# Shaping a nanobody against a DUF1499 protein

The target is a DUF1499 domain-containing protein from Wenzhouxiangellaceae.

Target sequence: MTEQEAELIMIKRTTNALIVALLLTGCTGMPEKNVDPDTVTELARCPSSPNCVSSADPDDSHFISPITIQGDPDAAWQTLQEILAADRSFKITASAEHYLRAEATTRILRFTDDVEFLLKREPGRIDMRSASRIGYSDLGKNRKRLEGIRSDMIDAGVAVAPD

Starting nanobody, numbered sequentially rather than by an antibody scheme: EVQLVESGGGLVQPGGSLRLSCAASGFTLSTYNISWVRQAPGKGLEWVSYIIGRSGNTNYADSVKGRFTISRDNSKNTLYLQMNSLRAEDTASYYCARILIKTFRILVWGQGTLVTVSS

Predicted starting complex, target first:
Amino acid sequence: MTEQEAELIMIKRTTNALIVALLLTGCTGMPEKNVDPDTVTELARCPSSPNCVSSADPDDSHFISPITIQGDPDAAWQTLQEILAADRSFKITASAEHYLRAEATTRILRFTDDVEFLLKREPGRIDMRSASRIGYSDLGKNRKRLEGIRSDMIDAGVAVAPD
Amino acid sequence: EVQLVESGGGLVQPGGSLRLSCAASGFTLSTYNISWVRQAPGKGLEWVSYIIGRSGNTNYADSVKGRFTISRDNSKNTLYLQMNSLRAEDTASYYCARILIKTFRILVWGQGTLVTVSS
């Protein structure tokens, strides 16, 4: 595994994607379950593979802190939707008053990751989850994606930096 | 529905003044970072000025600094751009937009209003 993290370069070598797919030895990323978005009250924890982060997972290797809202929760929620809609790497696939599901794709490999957000108006936070459907290591991609969204929410004036 | 509607454009001589308006609906203007951007014929978008949400702090592109003033009237949910000492190079369609400042990504924008500076 040494320089095989640098072999995300392997992932960038998608000309060998069929070989990589055959060598995905330990993990299949499960697609996020299809549930009625109006009924979601909690995000799922992550499976054991390192290609998932969730605000609902107590394990440090999977945990990502929620977005801490500044000001009106409804303004923050609307802003999140606008940020996702303005970014062509995201496709919103379900939307409800408190819950949002999107698909995220990379330009190079076109792998699909499932991204979820859950608004908790009290105490004013947005829980987040991002998980790859397939593969084992994401080289921090899911965490980096969600931290990027947090940064945009802070820039927009609707969130604060975590302590 | 979130909407931004620009108005106040027109034909003006060099050295003249115009005041542009941007009426916002479906959201509270003072919550968000709002910018004026412009597009000259056949050119790309150019950032002009922005006002940061609740702080009200303003910033201007060097090309307009000292000549243009961004302001807002929160009671009317309206953004303004006062343009003085207009030059031919200010000819453009002017848009108001909700933006992310660090990347200048446009989240929401209007249809624009045309300003033509010509003798």
């Amino acid at each position: 595994m040494t320089e095989q993290e640098a072999e995300l370069i392997m992932i960038k070598r998608t000309t060998n994607a069929l070989i990589v797919a055959l060598l995905l030895t330990g993990c299949t990323g499960m697609p996020e379950k299809n549930v009625d978005p109006d009924t979601v009250t909690e995000l799922a924890r992550c499976p054991s593979s390192p290609n998932c982060v969730s605000s609902a997972d107590p394990d440090d290797s999977h945990f990502i802190s929620p977005i801490t809202i500044q000001g009106d929760p409804d303004a923050a929620w609307q802003t999140l939707q606008e940020i996702l809609a303005a970014d062509r790497s995201f496709k919103i696939t379900a939307s409800a008053e408190h819950y949002l599901r999107a698909e995220a794709t990379t330009r190079i490999l076109r792998f699909t990751d499932d991204v979820e957000f859950l608004l908790k108006r009290e105490p004013g936070r947005i829980d987040m989850r991002s998980a790859s459907r397939i593969g084992y290591s994401d080289l921090g991609k899911n965490r980096k994606r969600l931290e990027g969204i947090r940064s945009d929410m802070i820039d927009a004036g609707v969130a604060v930096a975590p302590d | 529905e979130v909407q931004l509607v620009e108005s106040g454009g027109g034909l003006v001589q060099p050295g003249g003044s115009l005041r542009l308006s941007c009426a916002a609906s479906g959201f509270t203007l003072s919550t968000y970072n709002i910018s004026w951007v412009r597009q000259a014929p056949g050119k790309g978008l150019e950032w002009v000025s922005y006002i940061i949400g609740r702080s009200g702090n303003t910033n201007y592109a060097d090309s307009v600094k000292g000549r243009f003033t961004i302001s807002r009237d929160n009671s009317k949910n309206t953004l303004y751009l006062q343009m003085n000492s207009l030059r031919a190079e200010d000819t453009a369609s002017y848009y108001c937009a909700r933006i992310l400042i660090k990347t200048f990504r446009i989240l929401v924008w209007g249809q624009g209003t045309l300003v033509t500076v010509s003798s």

All structures and binding outcomes here are computed predictions, not experimental measurements.

## CDR3 and CDR1 against the target's helices

The first candidate makes the swap R105K in the nanobody's CDR3, where Arg105 forms salt bridges with the target's Asp87 and Asp152. The modelled interaction is essentially unchanged, so the starting design stays. Lys105 only grazes target Ala86 and Asp87, while the binder's Tyr32 gains a hydrogen bond to target Thr79. The salt bridges appear dispensable, at least with the positive charge retained.

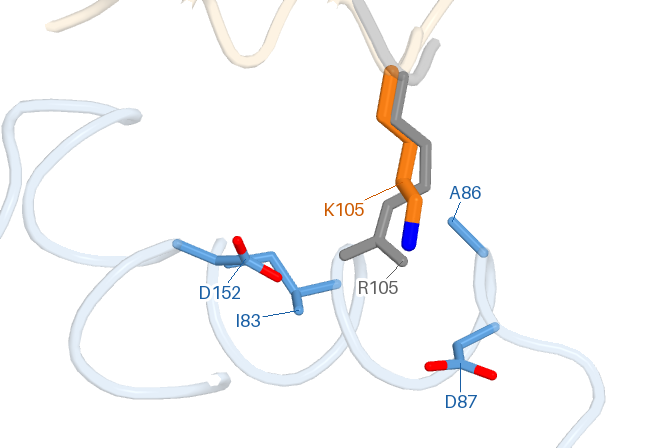
R105K beside target Ala86, Asp87 and Asp152, with the old side chain gray, the new one orange and target residues blue. The close-ups each come from a single predicted structure, whose polar contacts are dashed; the text follows the consensus of the predictions, so the two can differ.

Next, G26T in CDR1 is paired with L100I in CDR3. Gly26 lightly touches target Gln78, and Leu100 packs against target Asp152, Asp155 and Ala156. This candidate is expected to be a much weaker binder and has no reliable placement. Isoleucine branches closer to the backbone than leucine and may fit poorly, though losing glycine's flexibility could also matter.

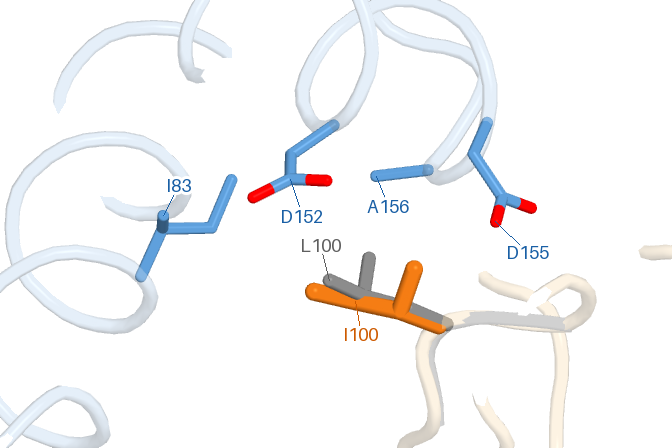
L100I overlaid on the earlier pose, near target Ile83, Asp152, Asp155 and Ala156.

I106V and L107Q alter neighbours in CDR3: Ile106 brushes target Ala86, and Leu107 rests on target Ile83. The modelled interaction gets far weaker, with no dependable bound arrangement. Placing polar glutamine against a hydrophobic side chain is a plausible cause, but the valine may contribute.

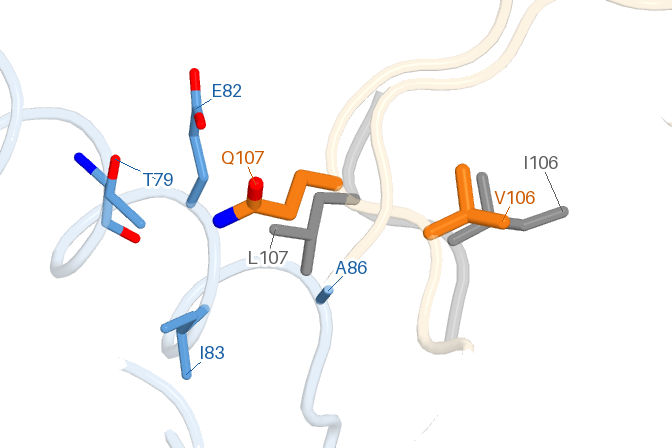
L107Q and I106V overlaid on the earlier pose, near target Glu82, Ile83 and Ala86.

Y32Q and I106W replace residues at the margin, where Tyr32 in CDR1 skims target Ala75 and Thr79, and Ile106 skims target Ala86. The pair is expected to be a weaker binder. Its position on the target is uncertain, so either the missing tyrosine ring or the bulky tryptophan could be responsible.

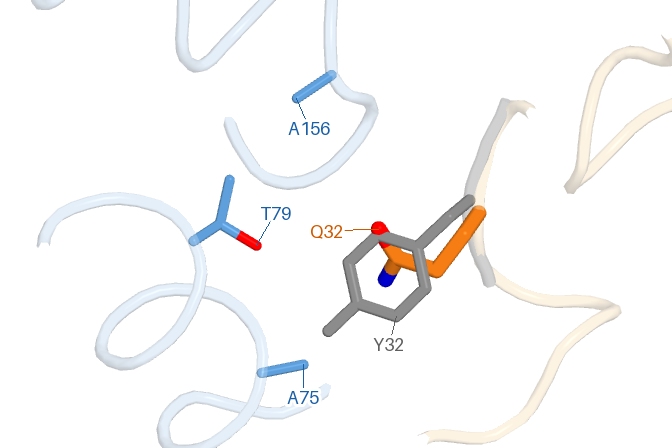
Y32Q overlaid on the earlier pose, near target Ala75, Thr79 and Ala156.

Another candidate combines T31Y with L100K. Thr31 in CDR1 just reaches target Ala75 and Ala156, while Leu100 lies against target Asp152, Asp155 and Ala156. The modelled interaction weakens sharply, and no convincing complex emerges. Lysine might seem suited to aspartates, but this spot may need leucine's shape more than a charge. The added tyrosine could also be at fault.

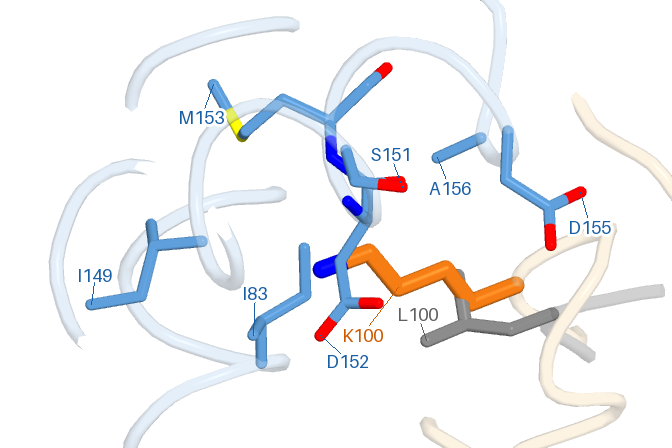
L100K overlaid on the earlier pose, near target Ile83, Asp152 and Asp155.

I101F and K102R come together in CDR3. Both old residues hydrogen-bond through their backbones to target Asp155, and Lys102 also packs on it and hydrogen-bonds to target Ser151. The modelled interaction gets stronger, making this the best design so far.

The pose shifts, but the backbone bonds survive, and Phe101 now packs on Asp155. Arg102 forms a salt bridge with target Asp152, packs on target Gly148 and hydrogen-bonds to its backbone. The binder's Asn33 gains backbone partners in target Ile154 and Ala156 and packs on the latter. In exchange, Leu100 leaves Asp155 and Ala156, and Arg105 releases Asp152. A broad ring and arginine's forked, hydrogen-bonding tip probably suit this helix, though their contributions cannot be separated.

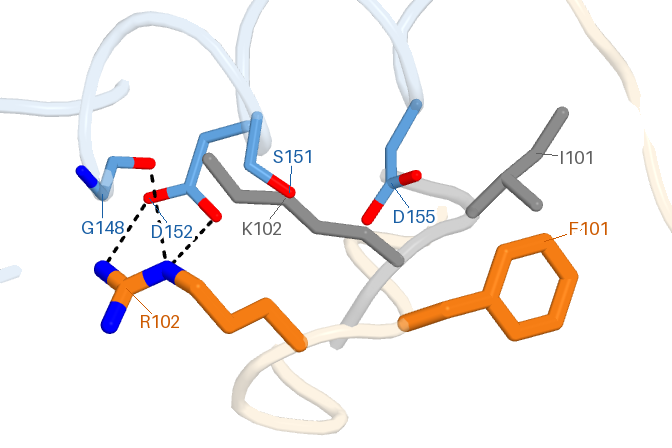
K102R and I101F, with the old binder overlaid on the new pose, beside target Gly148, Ser151, Asp152 and Asp155.

## CDR2 by Gln70, and the flanks of CDR3

Working from that design, R54S shortens a CDR2 residue that packs against Gln70 in a target loop. The result is expected to be a stronger binder and becomes the best design so far. Ser54 still packs on Gln70, so the contacts do not explain the gain. Arginine's length and charge appear unnecessary here.

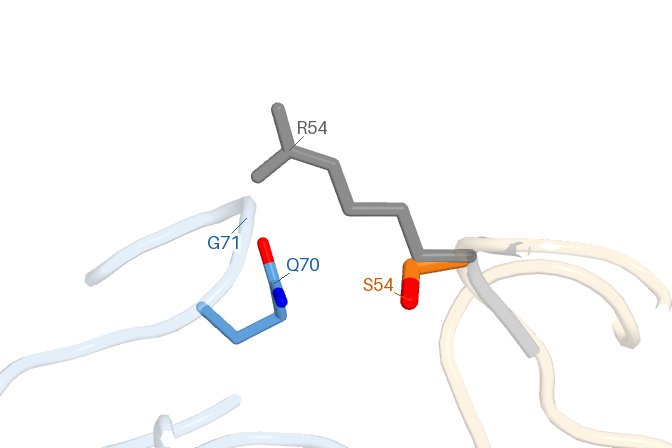
R54S beside target Gln70 and Gly71.

S54H, I99F and R105K are then applied together. Ser54 sits against target Gln70, Ile99 in CDR3 grazes target Asp155, and Arg105 keeps its salt bridge to target Asp87. The modelled interaction gets much weaker, leaving no trustworthy pose. Since R105K was harmless earlier, suspicion leans toward the new rings at 54 and 99.

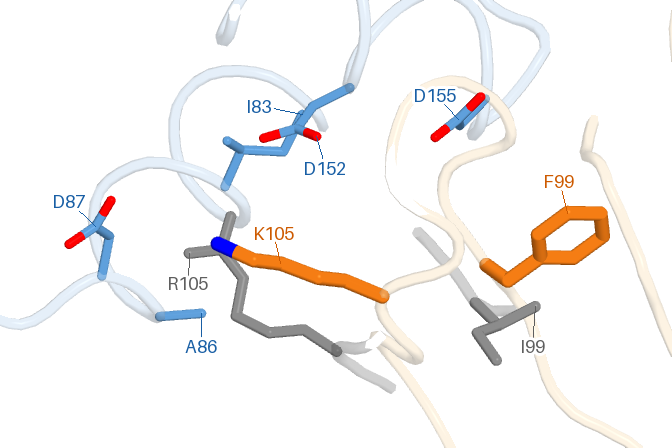
R105K and I99F overlaid on the earlier pose, near target Asp87, Asp152 and Asp155.

R105K is next made alone, again replacing the arginine paired with target Asp87. The modelled interaction holds about level, and the best design so far keeps its arginine. Lys105 hydrogen-bonds to the backbone of target Ala86, which may offset the lost salt bridge.

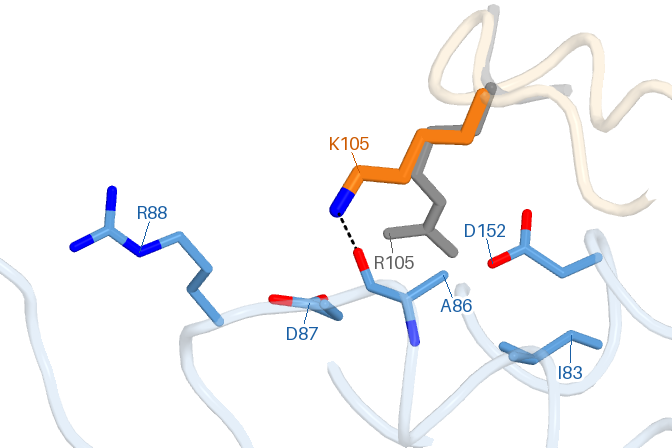
R105K beside target Ala86, Asp87 and Arg88.

I99Y, R102N and L107A all fall in CDR3. Ile99 lightly contacts target Asp155, Arg102 engages target Gly148, Asp152 and Asp155, and Leu107 now only brushes target Glu82 and Ala86. This candidate is expected to be a far weaker binder and finds no reliable placement. Asparagine lacks arginine's reach and charge, but enlarging 99 or shrinking 107 could also be costly.

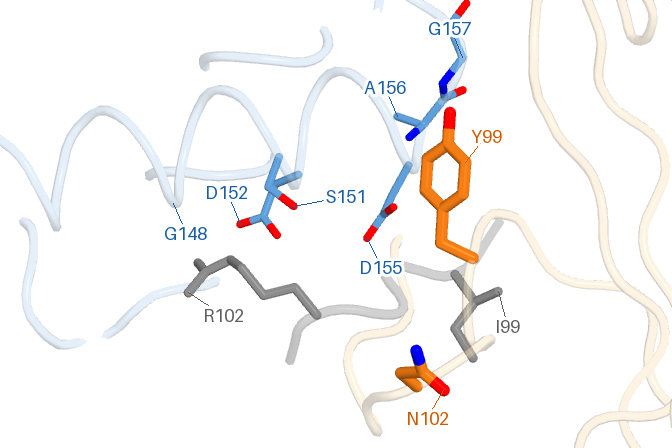
R102N and I99Y overlaid on the earlier pose, near target Gly148, Asp152 and Asp155.

I34M changes a CDR1 residue with no persistent target contact, and I99F accompanies it at the residue skimming target Asp155. The modelled interaction drops steeply, with no credible bound position. Every candidate with an aromatic at 99 has now fared badly, suggesting that a ring disturbs the loop's shape, although that swap is never isolated.

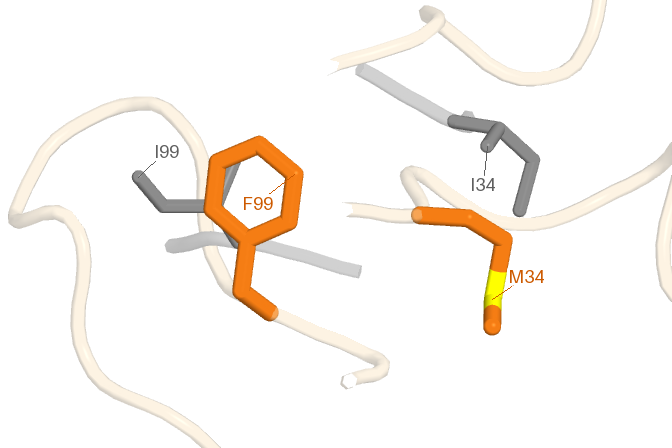
I99F and I34M, with no target residue close enough to be drawn.

In CDR2, I52S replaces an isoleucine that makes no lasting contact with the target. The modelled interaction gets weaker. Ser52 makes none either, so any explanation is indirect: isoleucine may help support the binding loops.

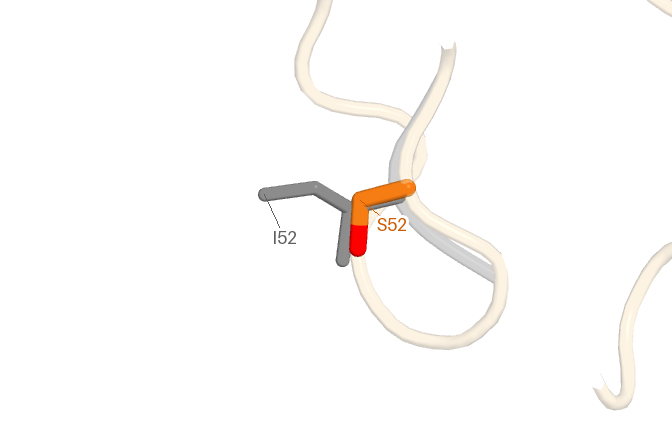
I52S, with no target residue near enough to be shown.

The next candidate carries S54H, S55N and R105K. Ser54 packs on target Gln70, Ser55 has no regular partner on the target, and Arg105 pairs with target Asp87. It is expected to be a stronger binder, and all three swaps enter the best design so far.

His54 packs on Gln70, Asn55 stays clear of the target, and Lys105 both packs on target Ala86 and hydrogen-bonds to its backbone. Because R105K alone made little difference, the gain probably involves CDR2, though the contacts do not show how. The tolerance of His54 and Lys105 here also points to I99F as the problem in their earlier combination.

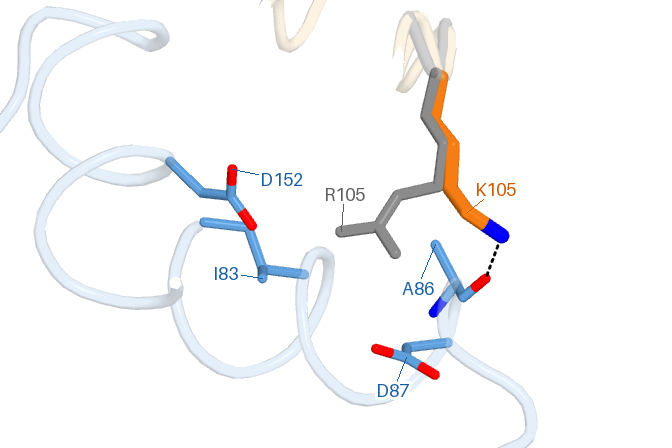
R105K beside target Ile83, Ala86, Asp87 and Asp152.

## The surface around Asp155 and Ala86

F101L and L107M exchange hydrophobic residues in CDR3. Phe101 packs on target Asp155 and bonds to it through the backbone, while Leu107 now packs on target Glu82. The modelled interaction gets weaker.

Leu101 still packs on Asp155, with a backbone-to-backbone hydrogen bond, and Met107 settles on target Ile83. The binder's Tyr32 gains packing and a hydrogen bond with target Thr79, and His54 bonds to target Gln70. However, Asn33 loses its bond to target Ile154 and its packing on Gly157, and Arg102 loses its bond to target Gly148. Those contacts may be worth more than the ones gained.

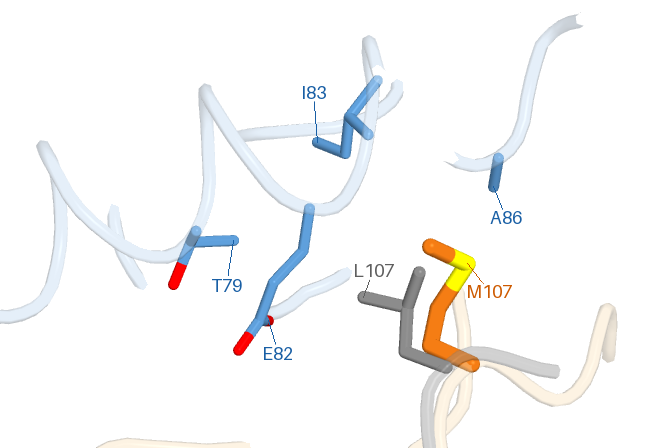
L107M beside target Thr79, Glu82, Ile83 and Ala86.

Y32H and L100R follow. In the best design so far, Tyr32 packs on target Val158, and Leu100 on target Ile83 and Asp152. A much weaker binder is expected, with no dependable pose. Isoleucine, lysine and arginine at 100 have all accompanied large losses, consistent with a pocket shaped for leucine, though each came with another swap.

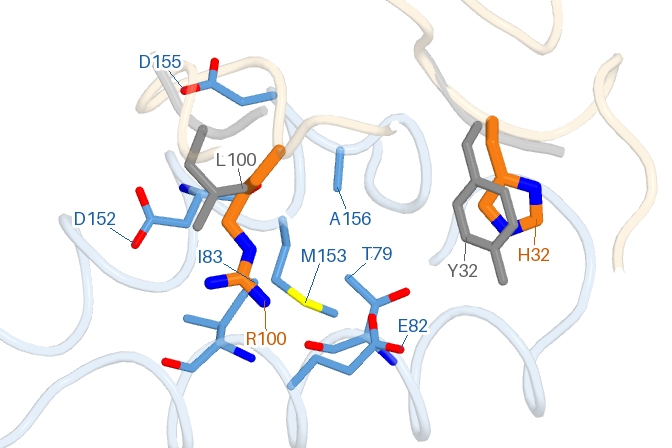
L100R and Y32H overlaid on the earlier pose, near target Ile83, Asp152 and Asp155.

Y32V, F101V and R102Y replace the ring on target Val158, the ring on target Asp155, and the arginine spanning target Gly148, Asp152 and Asp155. The modelled interaction gets far weaker, and the placement is unresolved. Valines offer less packing surface and tyrosine cannot form the salt bridge, so any of these swaps could contribute.

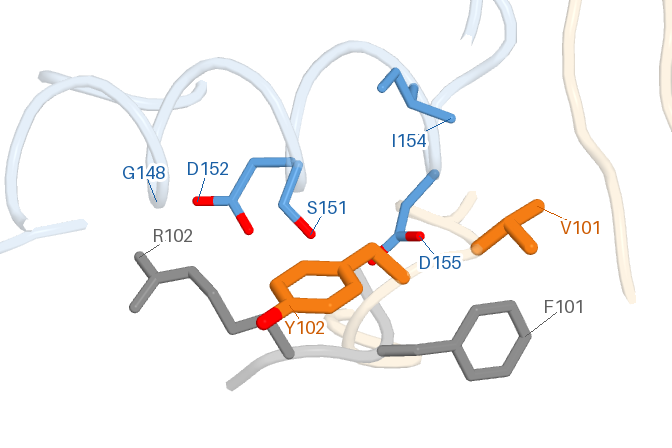
R102Y and F101V overlaid on the earlier pose, near target Gly148, Asp152 and Asp155.

N33R changes only CDR1. Asn33 hydrogen-bonds to the target backbone at Ile154, Asp155 and Ala156, and packs along Asp155 to Gly157. With this swap alone, the nanobody is expected to be a far weaker binder and has no convincing pose. A compact amide can satisfy exposed backbone groups at the end of a helix, where arginine is probably too long to fit.

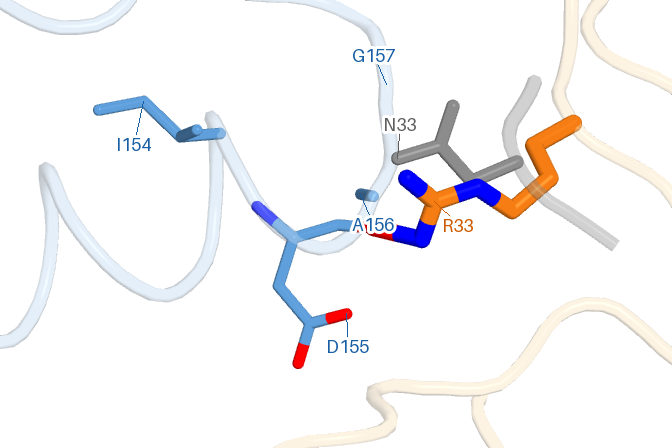
N33R beside target Ile154, Asp155, Ala156 and Gly157.

K105D reverses the charge of the lysine that packs on target Ala86 and bonds to its backbone. The modelled interaction becomes much weaker, with no reliable bound arrangement. Aspartate cannot donate that hydrogen bond and is probably repelled by target Asp87 and Asp152, which fits the tolerance of both arginine and lysine here.

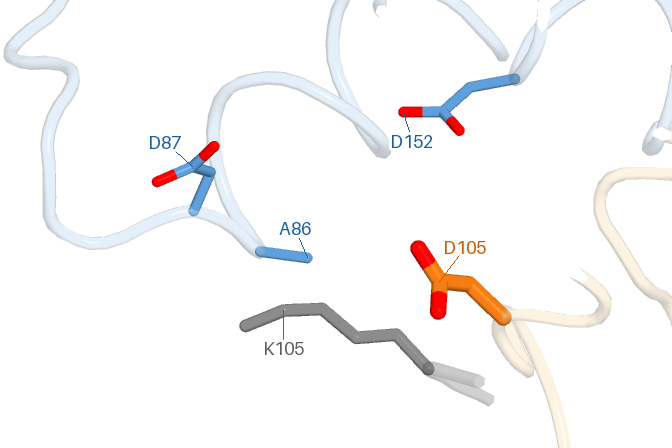
K105D overlaid on the earlier pose, near target Ala86, Asp87 and Asp152.

## The whole interface

The best design overall carries R54H, S55N, I101F, K102R and R105K relative to the start. It is expected to be a much stronger binder, and its interface is predicted with confidence.

Final sequence: EVQLVESGGGLVQPGGSLRLSCAASGFTLSTYNISWVRQAPGKGLEWVSYIIGHNGNTNYADSVKGRFTISRDNSKNTLYLQMNSLRAEDTASYYCARILFRTFKILVWGQGTLVTVSS

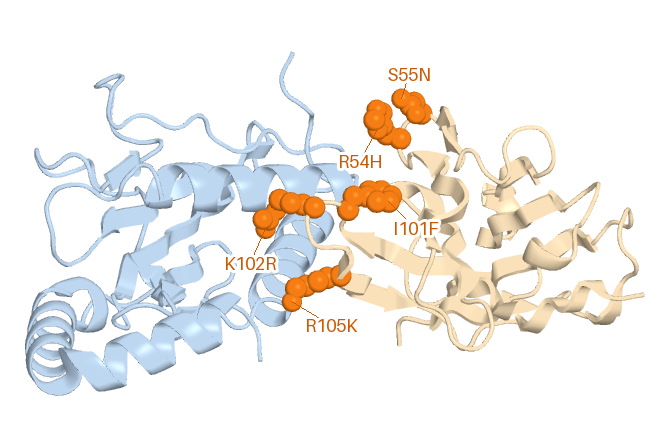
The final complex, with the target pale blue, the binder pale orange and side chains that differ from the start as orange spheres.

The predictions favor a binder that grips the target from Gly148 to Val158 and also rests on the helix bearing Thr79, Glu82, Ile83 and Ala86. They favor a small polar Asn33 against the target backbone, and Phe101 with Arg102 for backbone bonds to target Asp155 and a salt bridge to Asp152. Packing comes from the binder's Tyr32 on target Val158, Leu100 on Ile83 and Asp152, and Leu107 on Glu82, although these preferences rest on combined swaps.

Binder position 105 suits either lysine or arginine. The binder's Arg98, never varied, forms a salt bridge with target Glu82 and a hydrogen bond with Thr79. Near target Gln70, serine or histidine at 54 appears preferable to arginine.

The clearest things to avoid are arginine at 33, aspartate at 105 and serine at 52. Less directly, the predictions argue against aromatics at 99 and against replacing Leu100, even with a positive charge that seems to match this acidic surface.